User: The target is ribosomal RNA large subunit methyltransferase H from an unclassified Candidatus Pelagibacter, possibly just one domain, and the binder is a nanobody.

Target: MKIEILCEGKIKRDHNINLCNEYCDRVRKLKRSGVTELKINKLSPNILNNIKKKNQTLYVLSENGKFIGTKDLLYIIKNSLMKCNKIIYFVIGNANGLNFDYKNYVNLSLGKLTFTHSLTRLIFCEQIYRCVTQLINHPYHKE

Starting nanobody: DVQLVESGGGLVQPGGSLRLSCAASESINEFNTNAWYRQGPGEQRELVAVIIGGRVIQYADSVKGRFTISRDNAKNMVYLLMSNLRPEDTAVYYCNRDQGGPWGQGTQVTVSS

Co-folded model of the target and the binder:
């Protein structure tokens, strides 16, 4: 299964994106988990239209979404693997909010704190990697 | 694909209550995302409530404090308890699992004097 993070707005080239790519590389090395790829792309109207046409699974990360823990995220990933989903999508909005009808999607939040868009993306990449390590009982998740 | 059958709709007066039921052809696991949607006449389908792993994740603002989503794994059922119903709650209600398709026929709720 592939996991794709879709970012609204410009993706800054900073240390945070380099660390995100490190987590993406680590996920690719743990293919026996069932998660074969973690990828970061820019959100576009074409991508959203294709997700909708294909009836593919999409979650929205927003500050107004319900707080989820690592266990809830693990549940989402496990369930998607059990359903034989080929891909799942997570959308991260910018500070201007999401430019589509996000209220009709499942909205999730990483907590009550307000993070920069770049830091939110990094935190989420680490959480995906942490979930992947739990699927295979890799010692990382215990830290 | 899981087959989902909605039931429990009907005609009710304003301020009344209904409990919608969603029967599934396959067992509920602890990880499933279960949701209720509704579609009013000439309107787009809107998300009403979401539950993941037994934890309520989301209610639409228009139904907060009036509607309760729940599930019963032993009975393989998902419920929507609707209280203090209003005319604007009139819609066809659909259950959904894991953002999958296809959509079922739904169950009609009509709130009228």
């Amino acid at each position: 299964m592939k996991i794709e993070i879709l970012c609204e707005g410009k993706i800054k080239r900073d240390h945070n994106i380099n660390l995100c790519n490190e987590y993406c590389d680590r996920v690719r090395k743990l293919k026996r988990s069932g998660v074969t790829e973690l990828k970061i792309n820019k959100l576009s109207p074409n991508i959203l239209n294709n997700i909708k046409k294909k009836n593919q699974t999409l979650y929205v990360l927003s500050e107004n979404g319900k707080f989820i823990g690592t266990k809830d995220l693990l549940y989402i990933i496990k369930n998607s693997l059990m359903k034989c989903n080929k891909i799942i999508y997570f959308v991260i909005g910018n500070a201007n909010g999401l430019n589509f009808d996000y209220k009709n999607y499942v909205n999730l939040s990483l907590g009550k704190l307000t993070f920069t868009h770049s830091l939110t993306r990094l935190i989420f990449c680490e959480q995906i990697y942490r979930c992947v390590t739990q699927l295979i009982n890799h010692p990382y998740h215990k830290e | 694909d899981v087959q989902l059958v909605e039931s429990g709709g009907g005609l009710v007066q304003p301020g009344g209550s209904l409990r919608l039921s969603c029967a599934a052809s396959e067992s509920i696991n602890e990880f499933n995302t279960n949701a209720w949607y509704r579609q009013g006449p000439g309107e787009q389908r809107e998300l009403v409530a979401v539950i993941i792993g037994g934890r309520v994740i989301q209610y639409a603002d228009s139904v907060k404090g009036r509607f309760t989503i729940s599930r019963d794994n032993a009975k393989n059922m998902v419920y929507l308890l609707m209280s203090n119903l209003r005319p604007e709650d009139t819609a066809v209600y659909y259950c959904n699992r894991d953002q999958g398709g296809p959509w079922g026929q739904g169950t009609q709720v009509t709130v009228s004097s």

Where is the site?

Reply: It spans a target helix bearing Asp72, Tyr75, Lys78, Asn79, Met82 and Lys83, strand residues including Leu58 and Tyr59, and loops around Lys66 and Val106. Numbering is sequential along each chain, without an antibody scheme. All structures and changes in binding here are predictions, not measurements.

User: What do Phe31→Leu in the nanobody's CDR1 and Arg55→Leu and Val56→Trp in CDR2 do?

Reply: The predicted effect is neutral, so the starting design remains the parent sequence. Phe31 lies against target Tyr75, Lys78, Asn79 and Met82, whereas leucine keeps only Tyr75. Leu55 loses arginine's salt bridge to target Asp72 and hydrogen bond to the Phe67 backbone. The pose shifts, and Trp56 covers target Asn64, Gly65 and Lys66, perhaps offsetting those losses.

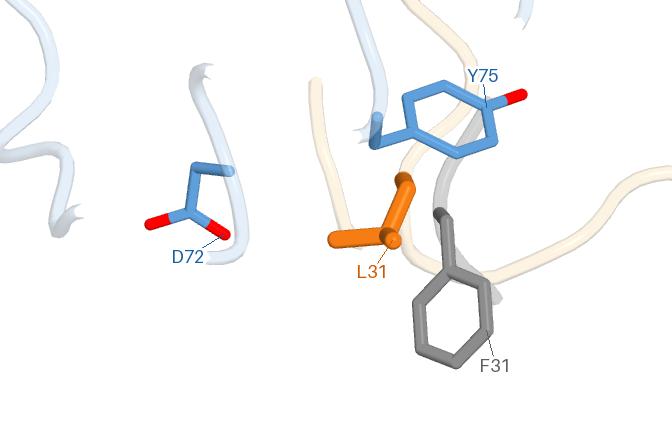
Phe31→Leu near target Asp72 and Tyr75, with the old side chain gray, the new one orange and target residues blue. These views use one predicted model apiece and draw its polar contacts as dashes; the description keeps to bonds found in a majority of the models.

User: And Phe31→Leu with Asp98→Tyr in CDR3?

Reply: This mutant outperforms in silico and becomes the parent sequence. Asp98 hydrogen-bonds to target Asn79; tyrosine instead nestles against target Tyr59, Tyr105 and Val106 and hydrogen-bonds to the Leu58 and Val106 backbones, while its own backbone bonds to Lys83. A ring with a polar tip plausibly suits this mix of nonpolar surface and exposed backbone. Leu31 keeps most of phenylalanine's contacts, and its share is not isolated.

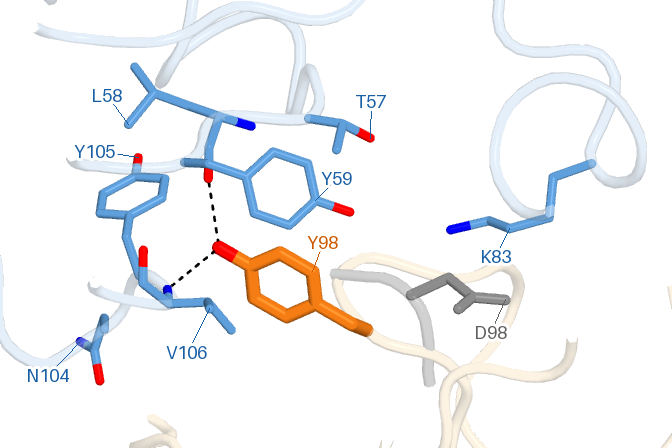
Asp98→Tyr among target Leu58, Tyr59, Lys83, Tyr105 and Val106.

User: What about Asn29→Ile, Arg55→Ile and Arg97→Trp?

Reply: The modelled interaction gets much weaker. Ile55 gives up the salt bridge to target Asp72 and the bond to Phe67. In CDR3, Trp97 only grazes target Lys83, where arginine rests against it, and the binder's Tyr98 loses its bond to that lysine. Position 29 in CDR1 has little contact either way. The added hydrophobic groups seem to find nothing to cover.

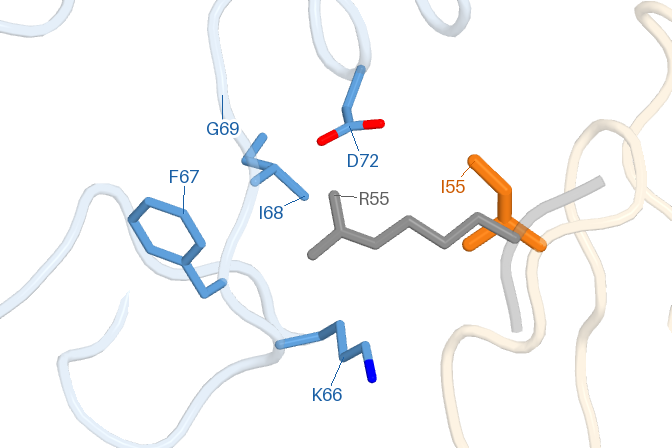
Arg55→Ile near target Lys66, Phe67 and Asp72.

User: How do Val56→Trp and Gln58→Asp fare in CDR2?

Reply: The calculation favors them, and both enter the parent sequence. Valine only brushes target Lys66, but tryptophan here spreads across Lys66, Ile68, Asp72, Val106 and Leu108 and hydrogen-bonds to the Phe67 backbone. Asp58 trades glutamine's bonds to the target Tyr105 and Asn107 backbones for contact with Lys66, whose charge may suit it. The binder's Arg55 loses its salt bridge, apparently affordably. Tryptophan reaches further than in the earlier neutral mutant, so its value probably depends on its neighbours.

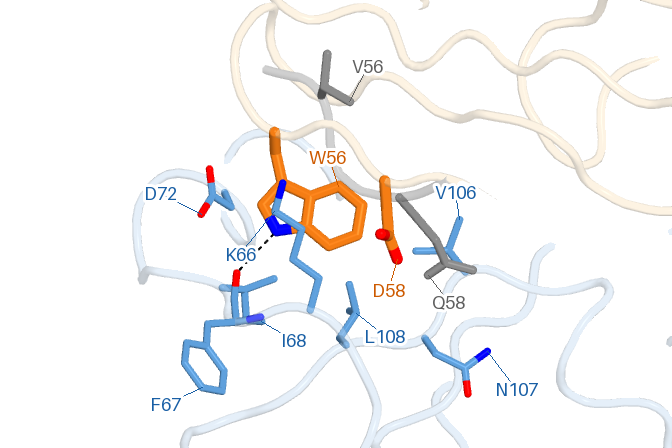
Val56→Trp and Gln58→Asp beside target Lys66, Phe67, Ile68, Val106 and Leu108.

User: What happens with Asn32→Asp and Tyr98→Arg?

Reply: They are expected to hurt badly. No reliable pose emerges, so the new contacts are unknown. Asn32 in CDR1 only skims target Asn79 and Met82, making the loss of tyrosine's extensive packing the likelier cause.

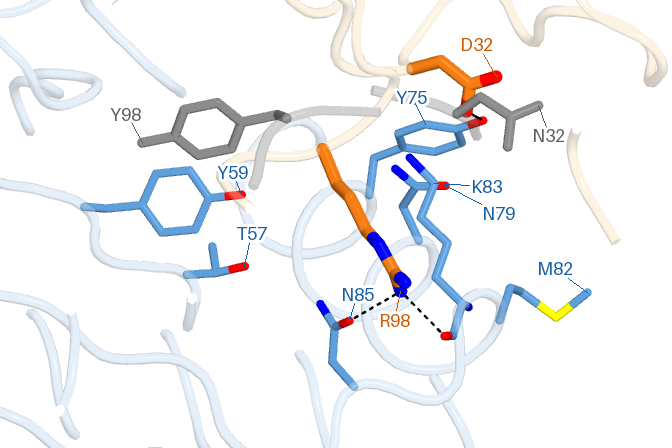
Asn32→Asp and Tyr98→Arg with target Tyr59, Asn79, Met82 and Lys83.

User: And Leu31→Trp with Gly54→Glu?

Reply: Predicted binding is essentially unchanged, and the parent sequence stays. Leucine touches target Tyr75 and Lys78, while tryptophan lies along Lys78, Asn79 and Met82. Position 54 in CDR2, previously without steady contact, bonds through its backbone to target Tyr75. However, the binder's Trp56 loses its bond to target Phe67, and its Thr33 loses a backbone bond to Asn79, so gains and losses may cancel.

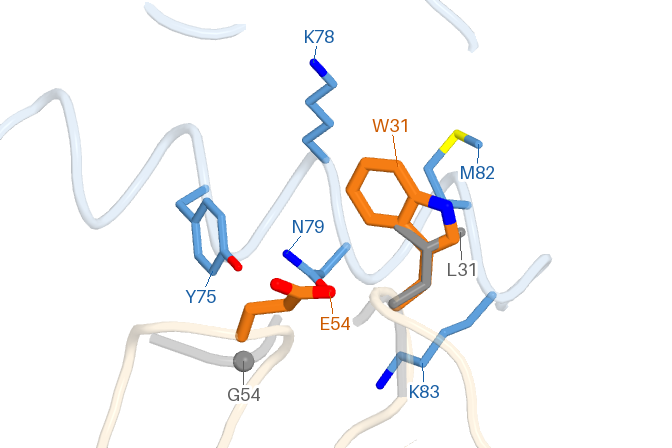
Leu31→Trp and Gly54→Glu near target Tyr75, Lys78, Asn79 and Met82.

User: What about Leu31→Ser and Tyr98→Val?

Reply: This pair is strongly disfavored by the calculation, which cannot place the nanobody with confidence. Serine offers little to cover target Tyr75 and Lys78, and valine lacks tyrosine's reach and hydroxyl. Shrinking both side chains presumably removes too much packing.

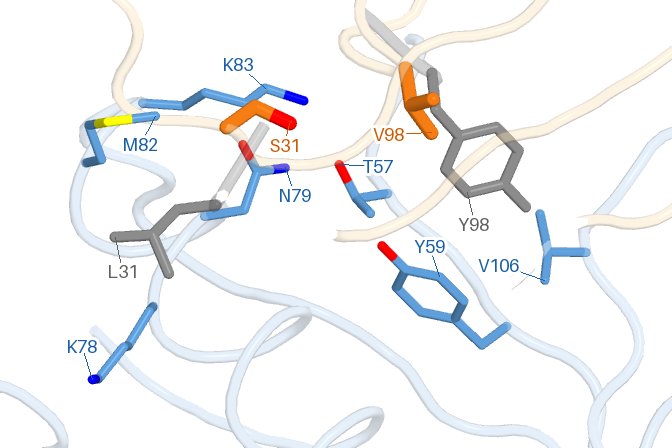
Leu31→Ser and Tyr98→Val overlaid on the parent pose, near target Tyr59, Lys78, Met82 and Val106.

User: Suppose Trp56→Val, Asp58→Gln and Tyr98→Asp restore those starting residues.

Reply: The predicted effect is strongly negative. The pose shifts, Gln58 regains its bonds to the target backbone, and Asp98 bonds to target Asn79 and forms a salt bridge with Lys83. Yet Val56 hardly reaches target Lys66, and both aromatic footprints vanish. The polar contacts appear to be a poor substitute.

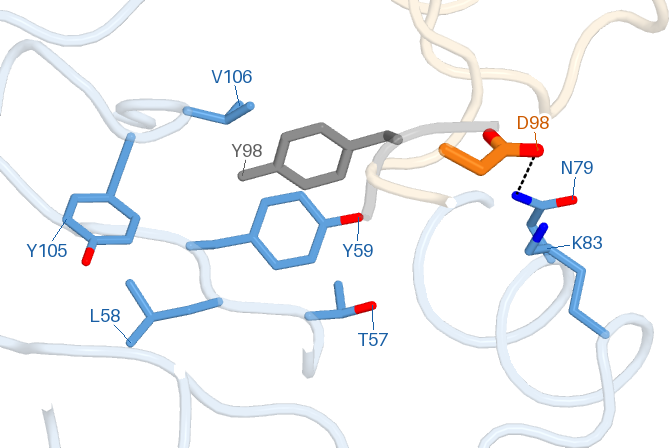
Tyr98→Asp among target Tyr59, Asn79, Lys83 and Val106.

User: How about Val50→Tyr and Gly53→Leu in CDR2, with Arg97→Leu?

Reply: The mutant underperforms severely in silico and has no dependable pose. In the parent sequence, Val50 sits against target Val106, Gly53 lies just by Tyr75, and Arg97 leans on Lys83. Extra bulk at 50 or 53 might crowd the interface, but the replacements cannot be separated.

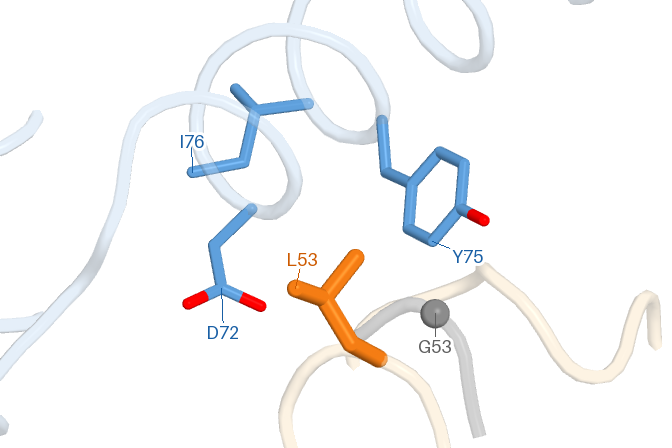
Gly53→Leu near target Asp72, Tyr75 and Ile76.

User: And Ile57→Val with Arg97→Asn?

Reply: The modelled interaction weakens sharply. Valine in CDR2 keeps isoleucine's backbone bond to target Lys66, while Asn97 exchanges arginine's packing against target Lys83 for a backbone bond to it. The binder's Thr33 loses its backbone bond to target Asn79, and its Gln99 leaves target Thr57. These modest changes do not readily explain so large a drop.

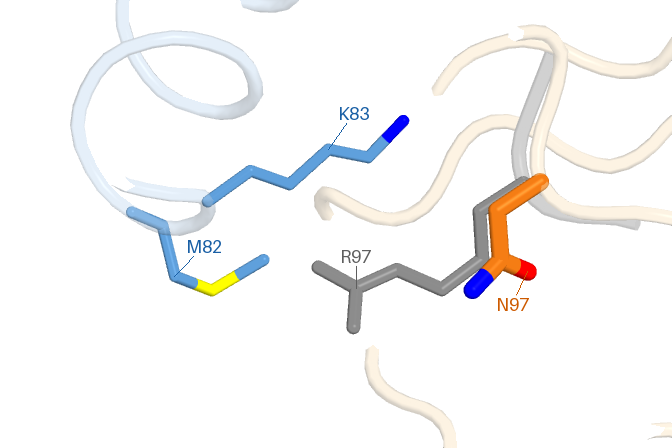
Arg97→Asn beside target Met82 and Lys83.

User: What do Leu31→Arg, Gly53→Leu and Arg55→Met do?

Reply: They are expected to hurt greatly, and the pose is unresolved. Arg55 has no steady contact to lose. Arg31 would bring positive charge near target Lys78, and Leu53 might again crowd Tyr75, though neither explanation is tested alone.

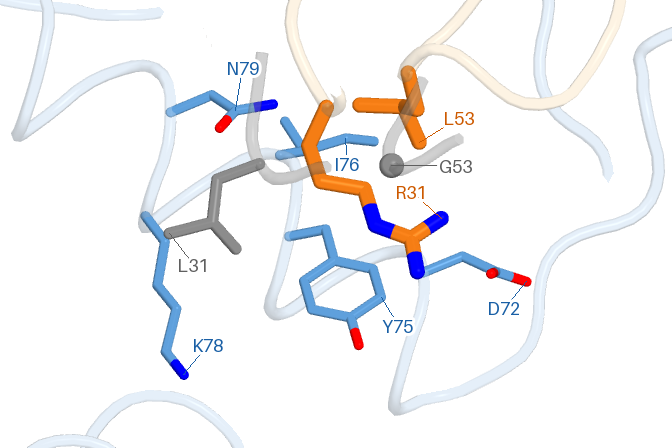
Leu31→Arg and Gly53→Leu near target Tyr75, Ile76 and Lys78.

User: What about Val50→His and Tyr98→Arg?

Reply: The calculation strongly disfavors them and finds no trustworthy arrangement. Both original side chains touch target Val106, so more polar replacements probably suit that hydrophobic spot poorly. Arginine could also be repelled by target Lys83.

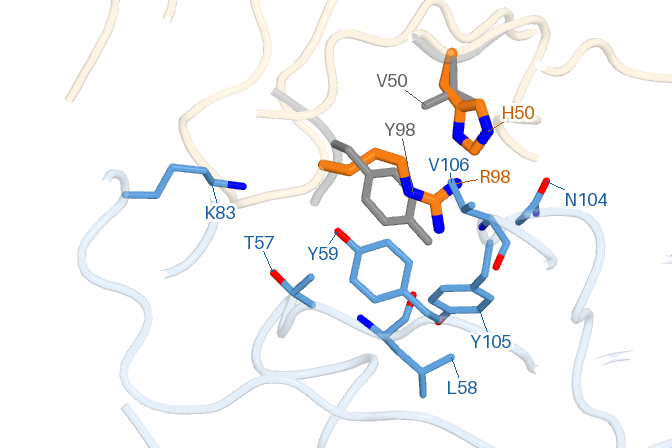
Val50→His and Tyr98→Arg overlaid on the parent pose, near target Tyr59, Lys83, Tyr105 and Val106.

User: And Leu31→Ser with Asn32→Leu?

Reply: The predicted effect is heavily negative, again with an uncertain pose. Serine would forfeit packing on target Tyr75 and Lys78, and leucine's side chain cannot hydrogen-bond to nearby Asn79. With the binder's Tyr98 retained, this suggests CDR1 matters in its own right.

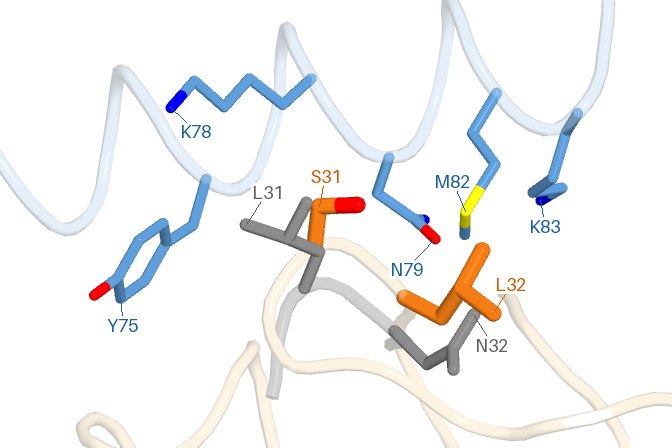
Leu31→Ser and Asn32→Leu overlaid on the parent pose, near target Tyr75, Lys78 and Asn79.

User: How do Thr33→Ser, Asp58→Pro and Gly100→Ala fare?

Reply: Together they underperform by a wide margin in silico. Ser33 in CDR1 loses threonine's hydrogen bonds to target Asn79, and Ala100 in CDR3 loses glycine's backbone bond to target Asn55. Pro58 keeps target Lys66 and adds Val106, but the binder's Leu31 lets go of Tyr75 and Lys78. A loosened hold on the helix may be responsible.

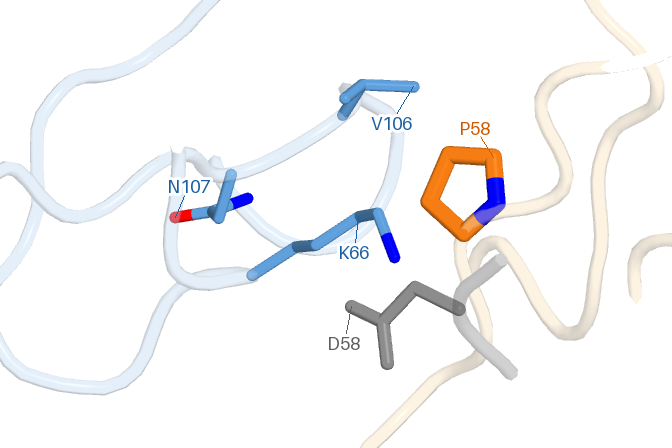
Asp58→Pro beside target Lys66, Val106 and Asn107.

User: What about Tyr98→Asp and Gln99→Met in CDR3?

Reply: The modelled interaction becomes far weaker. Aspartate again pairs with target Asn79 and Lys83, abandoning tyrosine's packing and its bonds to the Leu58 and Val106 backbones. Met99 moves from glutamine's place by target Thr57 and Tyr105 onto Tyr59 and Val106. It covers some of the vacated surface, but seemingly cannot stand in for the ring and hydroxyl.

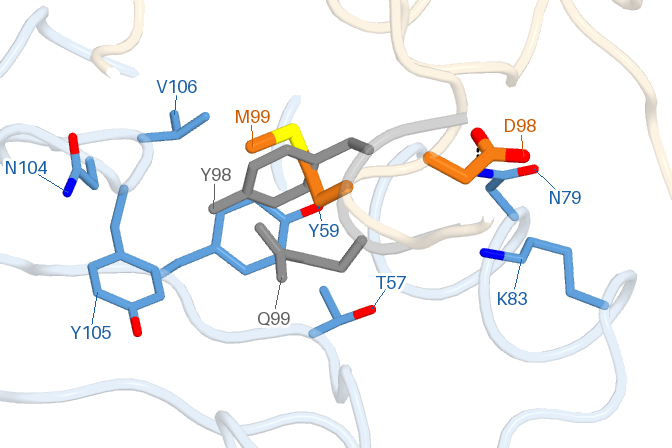
Tyr98→Asp and Gln99→Met among target Tyr59, Asn79, Lys83 and Val106.

User: And Leu31→Trp, Ile57→Val and Arg97→Asn?

Reply: This combination is expected to help, and becomes the parent sequence. Tryptophan keeps leucine's contacts with target Tyr75 and Lys78 and extends to Asn79 and Met82. Val57 and Asn97 bond through their backbones to target Lys66 and Lys83, and the binder's Asn32 gains a bond to Asn79 as Thr33 loses one. Val57 and Asn97 are strongly disfavored with Leu31, so tryptophan makes the difference here, probably by covering more of the helix. Context matters, since alongside Glu54 it misses Tyr75 and brings no predicted gain.

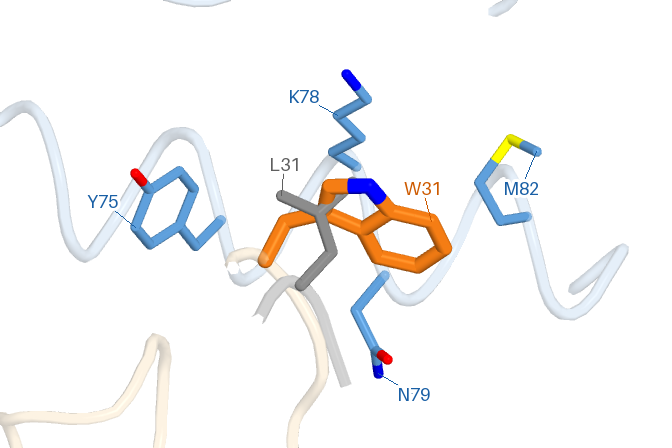
Leu31→Trp against target Tyr75, Lys78, Asn79 and Met82.

User: Which design is best overall?

Reply: That mutant, which far outperforms the start in silico and has a confidently predicted interface. It carries Phe31→Trp, Val56→Trp, Ile57→Val, Gln58→Asp, Arg97→Asn and Asp98→Tyr.

Final nanobody: DVQLVESGGGLVQPGGSLRLSCAASESINEWNTNAWYRQGPGEQRELVAVIIGGRWVDYADSVKGRFTISRDNAKNMVYLLMSNLRPEDTAVYYCNNYQGGPWGQGTQVTVSS

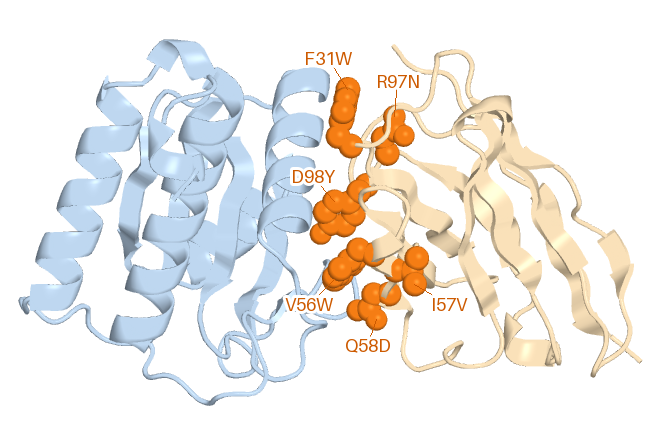
The final complex, with the target pale blue, the binder pale orange and side chains differing from the start as orange spheres.

User: What does this target want from a binder?

Reply: The predictions favor large aromatic side chains on separate patches. Tryptophan at binder position 31 covers the target helix from Tyr75 to Met82, and tryptophan at 56 spans target Lys66, Ile68, Val106 and Leu108. Tyrosine at 98 meets target Tyr59, Tyr105 and Val106 while hydrogen-bonding to exposed backbone. In support, the binder's Asn32 and Thr33 bond to target Asn79, its Val50 touches Val106, and its Asp58 sits by Lys66.

The calculations disfavor mutants with small or charged residues at 98, serine or arginine at 31, or extra bulk at 50 and 53. They also disfavor Val57 with Asn97 when position 31 is leucine. Because replacements come in groups, these preferences are inferences, but broad aromatic packing backed by hydrogen bonds appears to count for more than the salt bridges seen here.